Mutating an antibody Fv against a bacterial GIY-YIG domain protein

The target is a bacterial GIY-YIG domain-containing protein, possibly just one domain of it, with this sequence: MDTWNVYMVRCSDSSLYTGIAMDVARRVGEHNTNDVLAARYTRARRPVTLVYQEKYDTRSEASIREYEIKQMGRKEKLMLLDAHLALK

The site runs from a strand (Q53 to Y56) through a short loop (D57, T58) onto a helix, where hydrophobic I64 lies between acidic E61 and E68. It continues past M72 to another helical patch formed by E76, M79, L80 and A83.

The binder is an antibody Fv that starts as: VH: QVQLVESGGGVVKPGGSLRVSCVVSGFNFSVHRMHWVRQAPGKGLEWVSSILLNGSIINYAESVKGRFTISRDNAKNSLYLQMNSLRAEDTAVYYCARDLQAPGSLFAFDPWGQGTLVTVSS VL: QAVVTQPPSVSGAPGQRVIISCTGSGSNILGSNSVHWYQQLPGTAPKLLIYGSNRRPSGVPDRFSGSKSGTSASLAITGLQAEDEADYYCQSFEIGFVLVFGGGTKLTVL

Predicted starting complex, target first:
Amino acid sequence: MDTWNVYMVRCSDSSLYTGIAMDVARRVGEHNTNDVLAARYTRARRPVTLVYQEKYDTRSEASIREYEIKQMGRKEKLMLLDAHLALK
Amino acid sequence: QVQLVESGGGVVKPGGSLRVSCVVSGFNFSVHRMHWVRQAPGKGLEWVSSILLNGSIINYAESVKGRFTISRDNAKNSLYLQMNSLRAEDTAVYYCARDLQAPGSLFAFDPWGQGTLVTVSS
Amino acid sequence: QAVVTQPPSVSGAPGQRVIISCTGSGSNILGSNSVHWYQQLPGTAPKLLIYGSNRRPSGVPDRFSGSKSGTSASLAITGLQAEDEADYYCQSFEIGFVLVFGGGTKLTVL
Repeated sequence: MDTWNVYMVRCSDSSLYTGIAMDVARRVGEHNTNDVLAARYTRARRPVTLVYQEKYDTRSEASIREYEIKQMGRKEKLMLLDAHLALK
Repeated sequence: QVQLVESGGGVVKPGGSLRVSCVVSGFNFSVHRMHWVRQAPGKGLEWVSSILLNGSIINYAESVKGRFTISRDNAKNSLYLQMNSLRAEDTAVYYCARDLQAPGSLFAFDPWGQGTLVTVSS
Repeated sequence: QAVVTQPPSVSGAPGQRVIISCTGSGSNILGSNSVHWYQQLPGTAPKLLIYGSNRRPSGVPDRFSGSKSGTSASLAITGLQAEDEADYYCQSFEIGFVLVFGGGTKLTVL
């Protein structure tokens, strides 16, 4: 069963980084500990903490949502975080 | 209860302009993608335009690009479609629709408003 | 420009099973993207019937089901009822956020 996730991490400088992964916990661990597999952005801004996650059935759908979130400004991303927490 | 109510439809001459509106309630409008879909009399559904959150991403069908402008006012729970340079083929019922934003689904529409009729006629 | 194709009409007798198809042509529109289905009863707004290719929103009877294989998706209606007489639309999207509806299928209950 292949579930793809769009996630955001908060970086050490409070910036938000968006990515996709099948296993978000492993990917966040890679950002924090693996100098080869971490993105350049997150490696420079460790530690990173998971703050947002959405599940999708396909990589294509997750990639479209990732692109959408990456086009948001910080205010819009923070609104997503607040709405997501309110729904839980 | 989620409600979407369109208004502003009417009769307009070719080349004219008209603005339709959708007032929403029952959900957190500011974090939902919103859409306009139209249906010409006796025809199928045609996607017109979409707007994300605070307008960070806006898309249009090719048939309306450059003539129509989607916008939203989150403080007023309102979605708008400004239609300029109207043509006879723009005659349709215009529906607003909320993006479902359910996990694992992208760009599904639920619910829809009841629509507002725009007639472009000499 | 992506094209999504549906048969113009299908029919069935009460109690029977009907299938409405939805096929993408010349693109990957249905290949990796979910398909959604809408029911439009005469004189009314469309209603979401199936989303994510095979999920039912709350309130939709389980006699409606969806499936997807490759660039083709299907809506199945079992135990056909007179009130199922409606137009049915499939919908998907392309990269770049272009949303596309199929041409619609008129279901007639005999």

Heavy and light chain residues carry the prefixes H: and L:, and target residues have none. Numbering is sequential along each chain and follows no antibody scheme. All structures and binding outcomes here are computational estimates, and none has been measured. Each variant is built on and compared with the incumbent, meaning the best design so far.

The first variant, L:G96I in CDR-L3, ranks about level with the start. Neither glycine nor isoleucine makes a lasting contact from this position. Neighboring L:I95 comes to rest against I64, but with no clear benefit, so the starting design remains the incumbent.

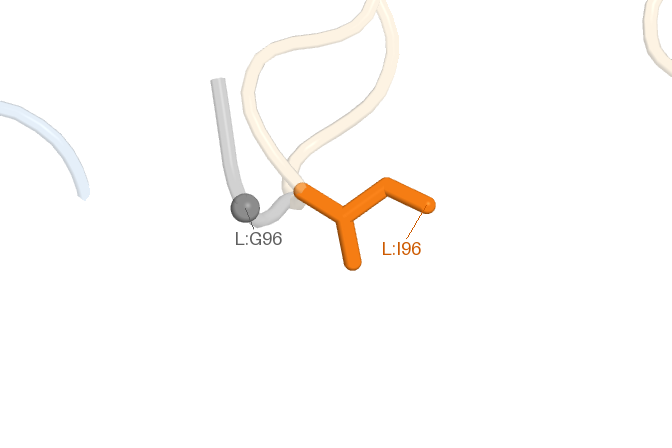
L:G96I is shown with the old side chain in gray and the new one in orange; target residues, blue in the close-ups, are too distant to appear here. These views use one predicted model apiece and draw its polar contacts as dashes; the text follows the consensus of the predictions, so the two can differ.

H:G104Y, in CDR-H3, is predicted to strengthen binding. The glycine offers only a main-chain hydrogen bond to the backbone of K55. Tyrosine keeps that bond, lies against T3, K55, Y56 and D57, and hydrogen bonds to T3. The likely benefit is that a broad ring covers the strand and adjoining loop without upsetting the backbone pairing. This variant becomes the incumbent, even though H:N54 loses its packing against E76 and L:N33 its hydrogen bond to S60.

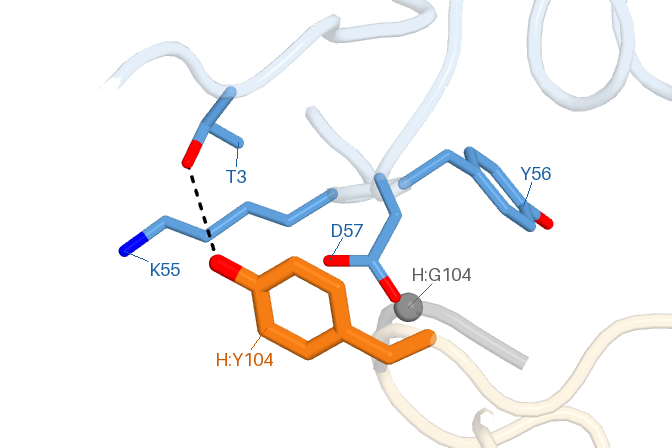
H:G104Y is shown with target residues T3, K55, Y56 and D57.

Pairing H:L106A in CDR-H3 with L:R55Q in CDR-L2 gives a variant that is far inferior by the score. In the incumbent, the leucine sits against Y56, E61 and I64, and the arginine forms a salt bridge with D57. The variant cannot be placed reliably on the target, so its contacts are unknown. Losing either the hydrophobic bulk or the positive charge could be responsible, and both mutations are dropped.

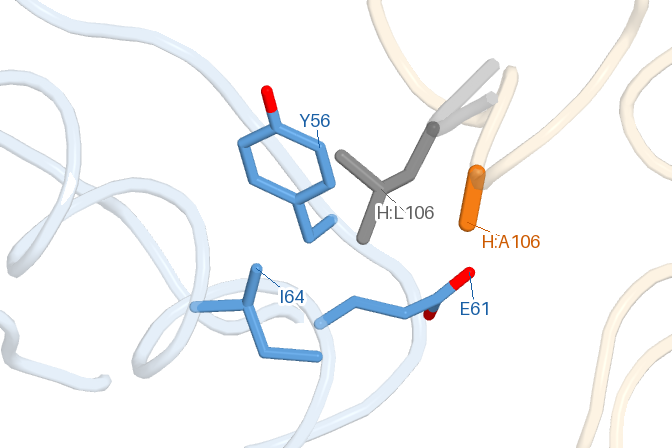
H:L106A is shown with target residues Y56, E61 and I64.

With L:S32V and L:S34H together in CDR-L1, the Fv is much less likely to bind, by the model. L:S32 normally hydrogen bonds to T58 through its backbone, while L:S34 engages E61 through both backbone and side chain. No dependable complex emerges for the variant. Larger residues may crowd this close approach, though their effects cannot be separated. Both serines stay.

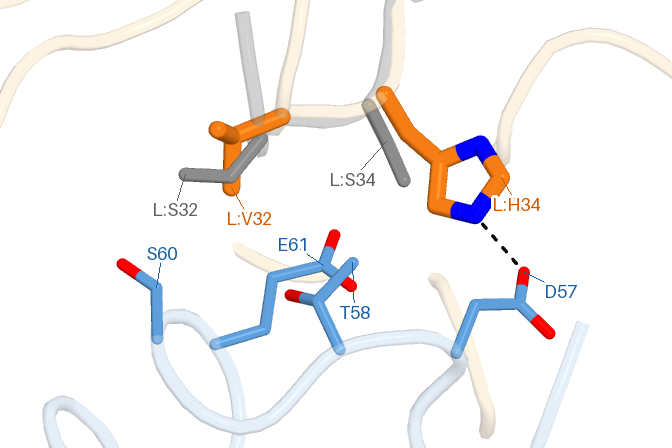
L:S32V and L:S34H appear beside target residues D57, T58, S60 and E61.

L:S34K alone ranks far worse than the incumbent and is discarded. A lysine near E61 and D57 might look like a ready salt bridge, yet the binding mode becomes uncertain. A reasonable reading is that serine holds the E61 carboxylate close to the loop backbone, a geometry that a long side chain cannot reproduce even with a complementary charge.

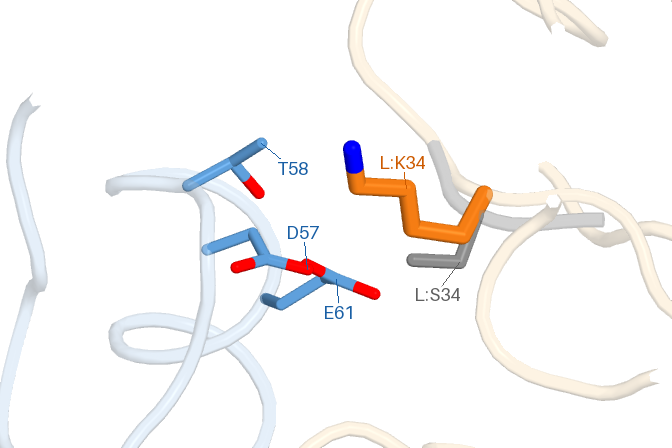
L:S34K is shown with target residues D57, T58 and E61.

At the same position, L:S34W is computed to be strongly unfavorable. Tryptophan replaces the hydroxyl that bonds to E61 with a large, rigid ring system, and again the Fv finds no convincing placement. That fits the idea of a tight polar spot, and the serine is retained.

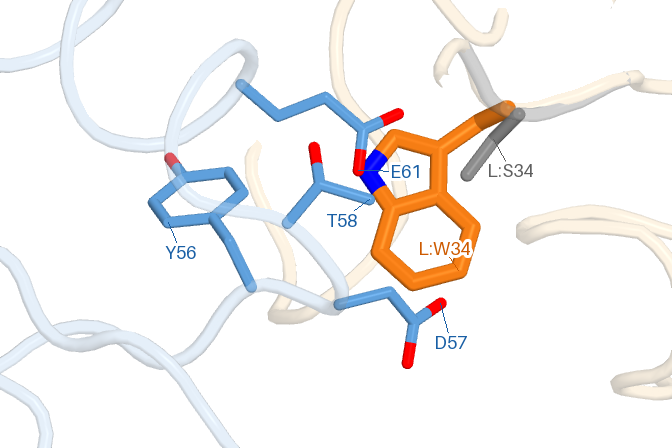
L:S34W, laid onto the earlier design's pose, is shown with target residues Y56, D57, T58 and E61.

Combining H:Y104S with L:F93Y in CDR-L3 is predicted to weaken binding greatly. Serine lacks the ring that covers T3 and K55 to D57, while the light chain mutation adds a hydroxyl to a phenylalanine nestled against E61 and I64. Either could be costly, and the modelled complex is too uncertain to say which. Neither is kept.

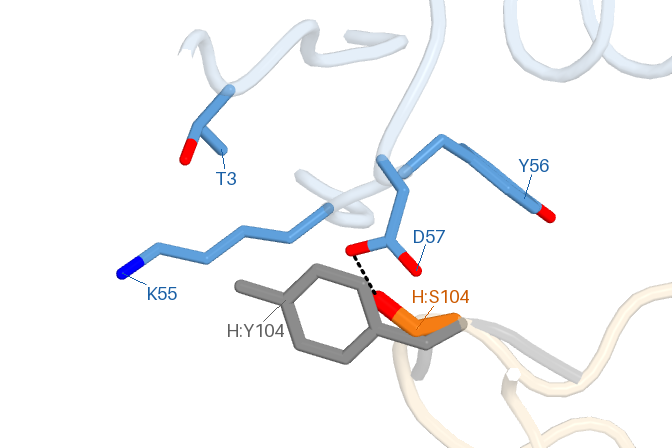
H:Y104S appears with target residues T3, K55, Y56 and D57.

H:Y104L, made on its own, is far inferior by the score. With leucine in place of the ring along the strand, there is no trustworthy structure to inspect. Hydrophobicity alone is evidently insufficient. Since even the original glycine supports a defined complex, the branched shape of leucine may itself fit badly. Tyrosine stays.

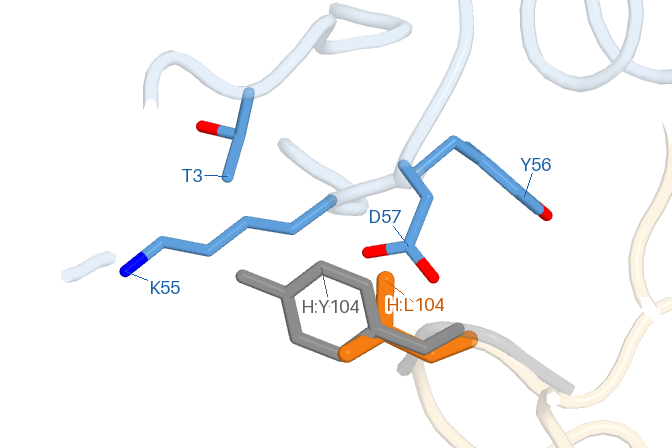
H:Y104L is shown with target residues T3, K55, Y56 and D57.

The variant carrying H:I57V in CDR-H2 and L:S34Y ranks far worse and is set aside. Valine shortens a side chain that rests on Y67, E68 and Q71, and tyrosine replaces the serine that holds E61. The new contacts cannot be read with confidence. The earlier single mutations make L:S34Y the natural suspect, but H:I57V may contribute too.

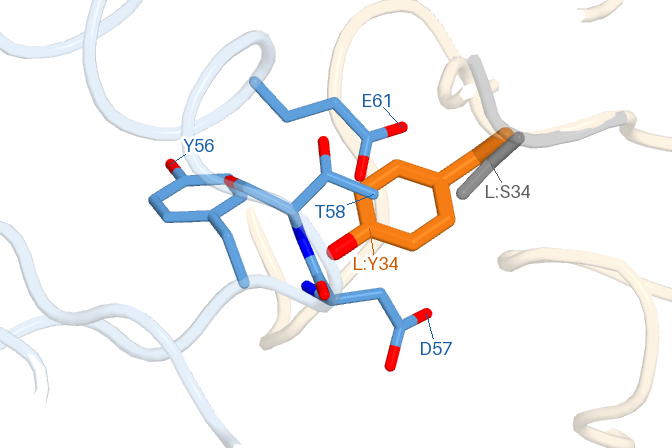
L:S34Y, laid onto the earlier design's pose, appears with target residues Y56, D57, T58 and E61.

Back in CDR-H3, H:L106F is computed to be highly unfavorable. Phenylalanine reaches the same residues as leucine, namely Y56, E61 and I64, but adjacent H:F107 loses its contact with I64. The larger ring probably fits this junction of strand and helix poorly and displaces its neighbor. Touching the same residues does not guarantee the same fit, and the leucine remains.

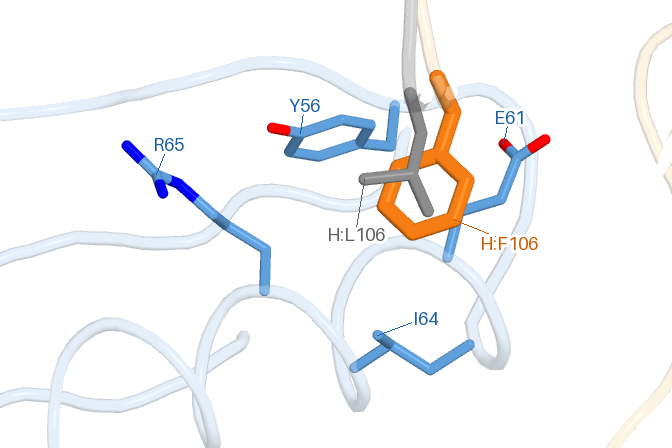
H:L106F is shown with target residues Y56, E61, I64 and R65.

Introducing H:S30N in CDR-H1 along with H:P103D in CDR-H3 makes the Fv more likely to bind, by the model. The serine only grazes M79, whereas asparagine settles against it. Likewise, proline hardly reaches K55, whereas aspartate lies against it and hydrogen bonds to its backbone. Removing proline may let the loop meet the strand more closely, and a negative charge should suit the nearby lysine. The credit cannot be divided, and both mutations join H:G104Y in the new incumbent.

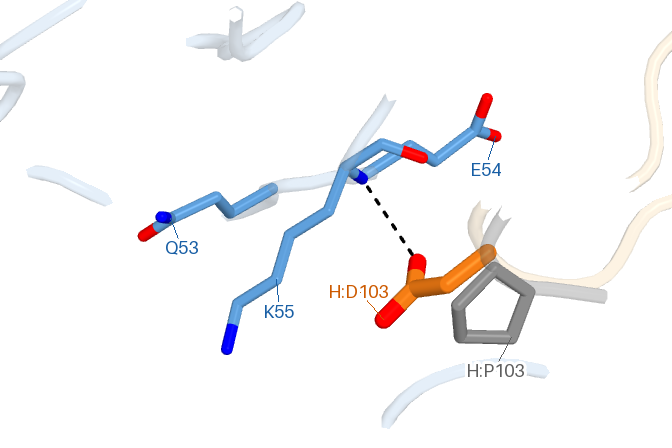
H:P103D is shown with target residues Q53, E54 and K55.

From there, H:D103Q ranks worse. Glutamine preserves both the packing against K55 and the hydrogen bond to its backbone, and it even adds contact with E54, so the contacts do not explain the decline. The shorter reach or negative charge of aspartate may matter beside the lysine. H:D103 is kept.

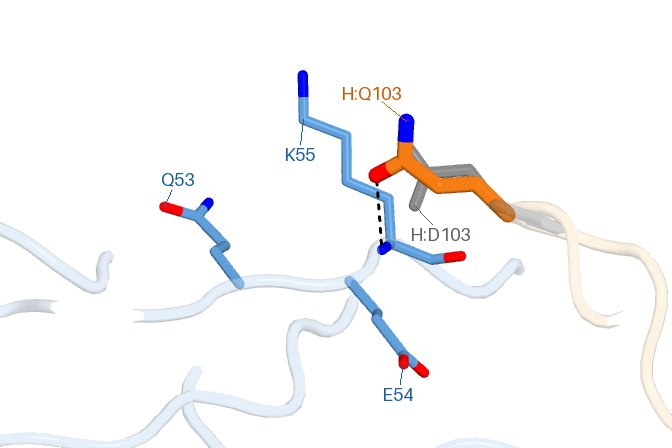
H:D103Q appears beside target residues Q53, E54 and K55.

H:N54R in CDR-H2, together with H:Y104N, is predicted to weaken binding. Arginine turns a marginal contact with E76 into a salt bridge, but also comes near the like charge of K75. Asparagine at H:104 touches E54 and Y56 and hydrogen bonds to the K55 backbone, while giving up the main-chain pairing and the packing against K55 and D57. Elsewhere, L:N33 regains its bond to S60, but H:D103 loses its bond to K55 and H:V31 leaves M79 and L80. The losses appear to outweigh the gains, and the incumbent stands.

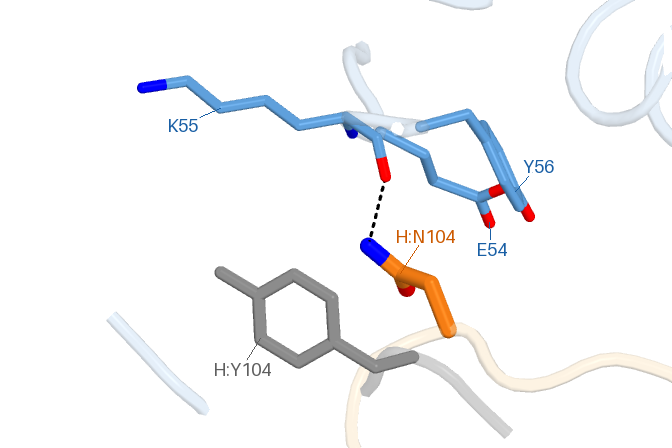
H:Y104N is shown with target residues E54, K55 and Y56, with the old binder laid onto the new pose.

H:L53N, in CDR-H2, is superior by the score. Leucine leans on M72 and E76, and asparagine only brushes them. Next door, however, H:N54 gains a hydrogen bond to the backbone of Q71, while L:S32 loses its bond to T58. A smaller polar residue may sit more comfortably beside acidic E76 and let the loop settle into the new bond. The mutation is carried forward into the incumbent.

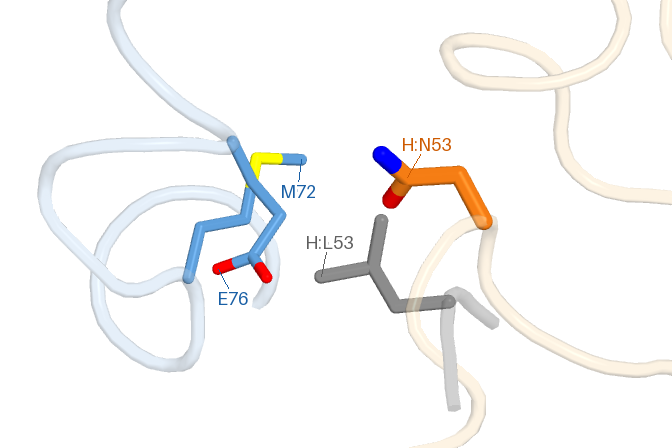
H:L53N is shown with target residues M72 and E76.

On that background, H:Y104D is much less likely to bind, by the model. The main-chain bond to K55 survives, but all the packing supplied by the ring disappears. H:D103 also loses its hold on K55, and L:S34 its backbone bond to E61. Besides covering less surface, a carboxylate here may be repelled by H:D103 and the target's D57. The tyrosine is retained.

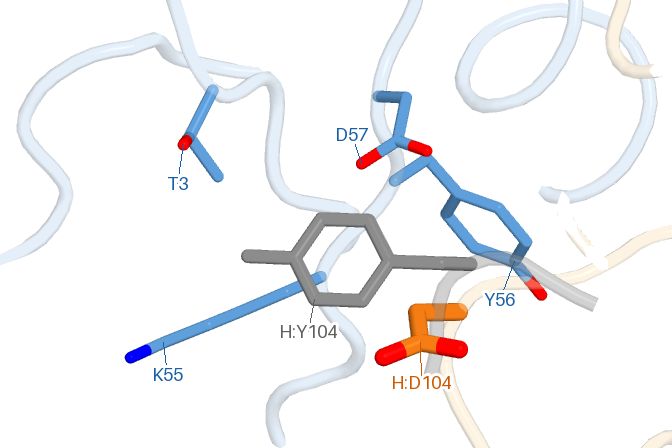
H:Y104D appears with target residues T3, K55, Y56 and D57.

The CDR-H2 pair H:L52W and H:N54H is computed to be very unfavorable. Tryptophan extends the leucine's contact with E68 to include Y67. Histidine stays against E76 and hydrogen bonds to it, but lacks the asparagine's bond to the Q71 backbone. Packing shifts widely: H:R33 gains E68 and H:D103 gains E54, while H:V31 loses A83, H:I57 loses E68 and L:F93 loses E61. This suggests that the added bulk changes how the whole Fv sits, although neither mutation can be singled out. Both are rejected.

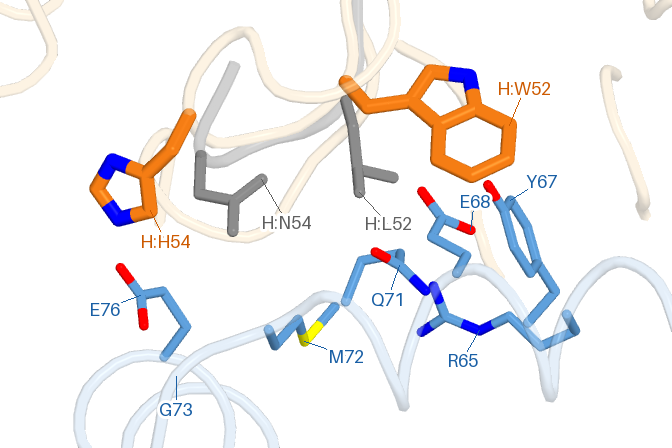
H:L52W and H:N54H are shown with target residues including Y67, E68, Q71, M72 and E76.

The best design overall carries H:S30N, H:L53N, H:P103D and H:G104Y, with the light chain unchanged. It ranks far better than the start, and its interface is predicted with confidence. Its sequence is: VH: QVQLVESGGGVVKPGGSLRVSCVVSGFNFNVHRMHWVRQAPGKGLEWVSSILNNGSIINYAESVKGRFTISRDNAKNSLYLQMNSLRAEDTAVYYCARDLQADYSLFAFDPWGQGTLVTVSS VL: QAVVTQPPSVSGAPGQRVIISCTGSGSNILGSNSVHWYQQLPGTAPKLLIYGSNRRPSGVPDRFSGSKSGTSASLAITGLQAEDEADYYCQSFEIGFVLVFGGGTKLTVL

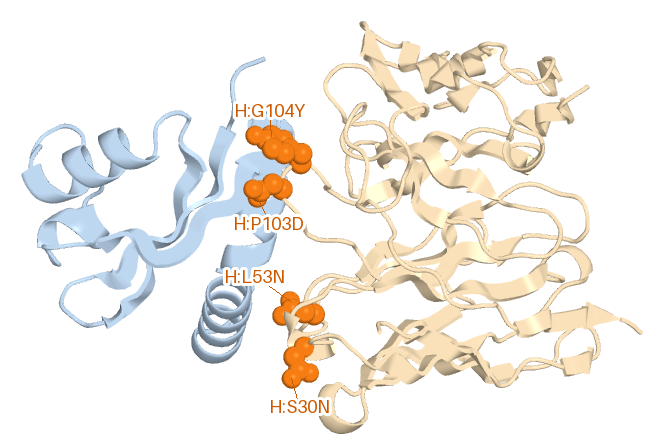
The whole final complex is shown with the target in pale blue, the binder in pale orange and the side chains that differ from the start as orange spheres.

Along the target's strand, the predictions favor a CDR-H3 that pairs with the K55 backbone and covers the surrounding surface. That means a flat aromatic tyrosine at H:104, with a short acidic aspartate preferred over glutamine at H:103. Around I64, the modelled interface rests on hydrophobic H:L106, H:F107, L:F93 and L:F97, with leucine better suited than phenylalanine at H:106.

The target's acids are met by small, polar L:S34 at E61 and by salt bridges from L:R55 to D57 and H:R33 to E68, though neither arginine is tested alone. In CDR-H2, aliphatic H:L52 and H:I57 lie along the helix, and the favored design has modest polar asparagines at H:53 and H:54. H:V31 covers M79, L80 and A83.

The predictions argue against long or bulky residues at L:34, replacing the ring at H:104, and enlarging H:106 or H:52 and H:54 together. They also caution against adding a positive charge simply because an acid is nearby: on this surface, they favor side chains that fit while preserving the backbone hydrogen bonds to K55 and the packing of their neighbors.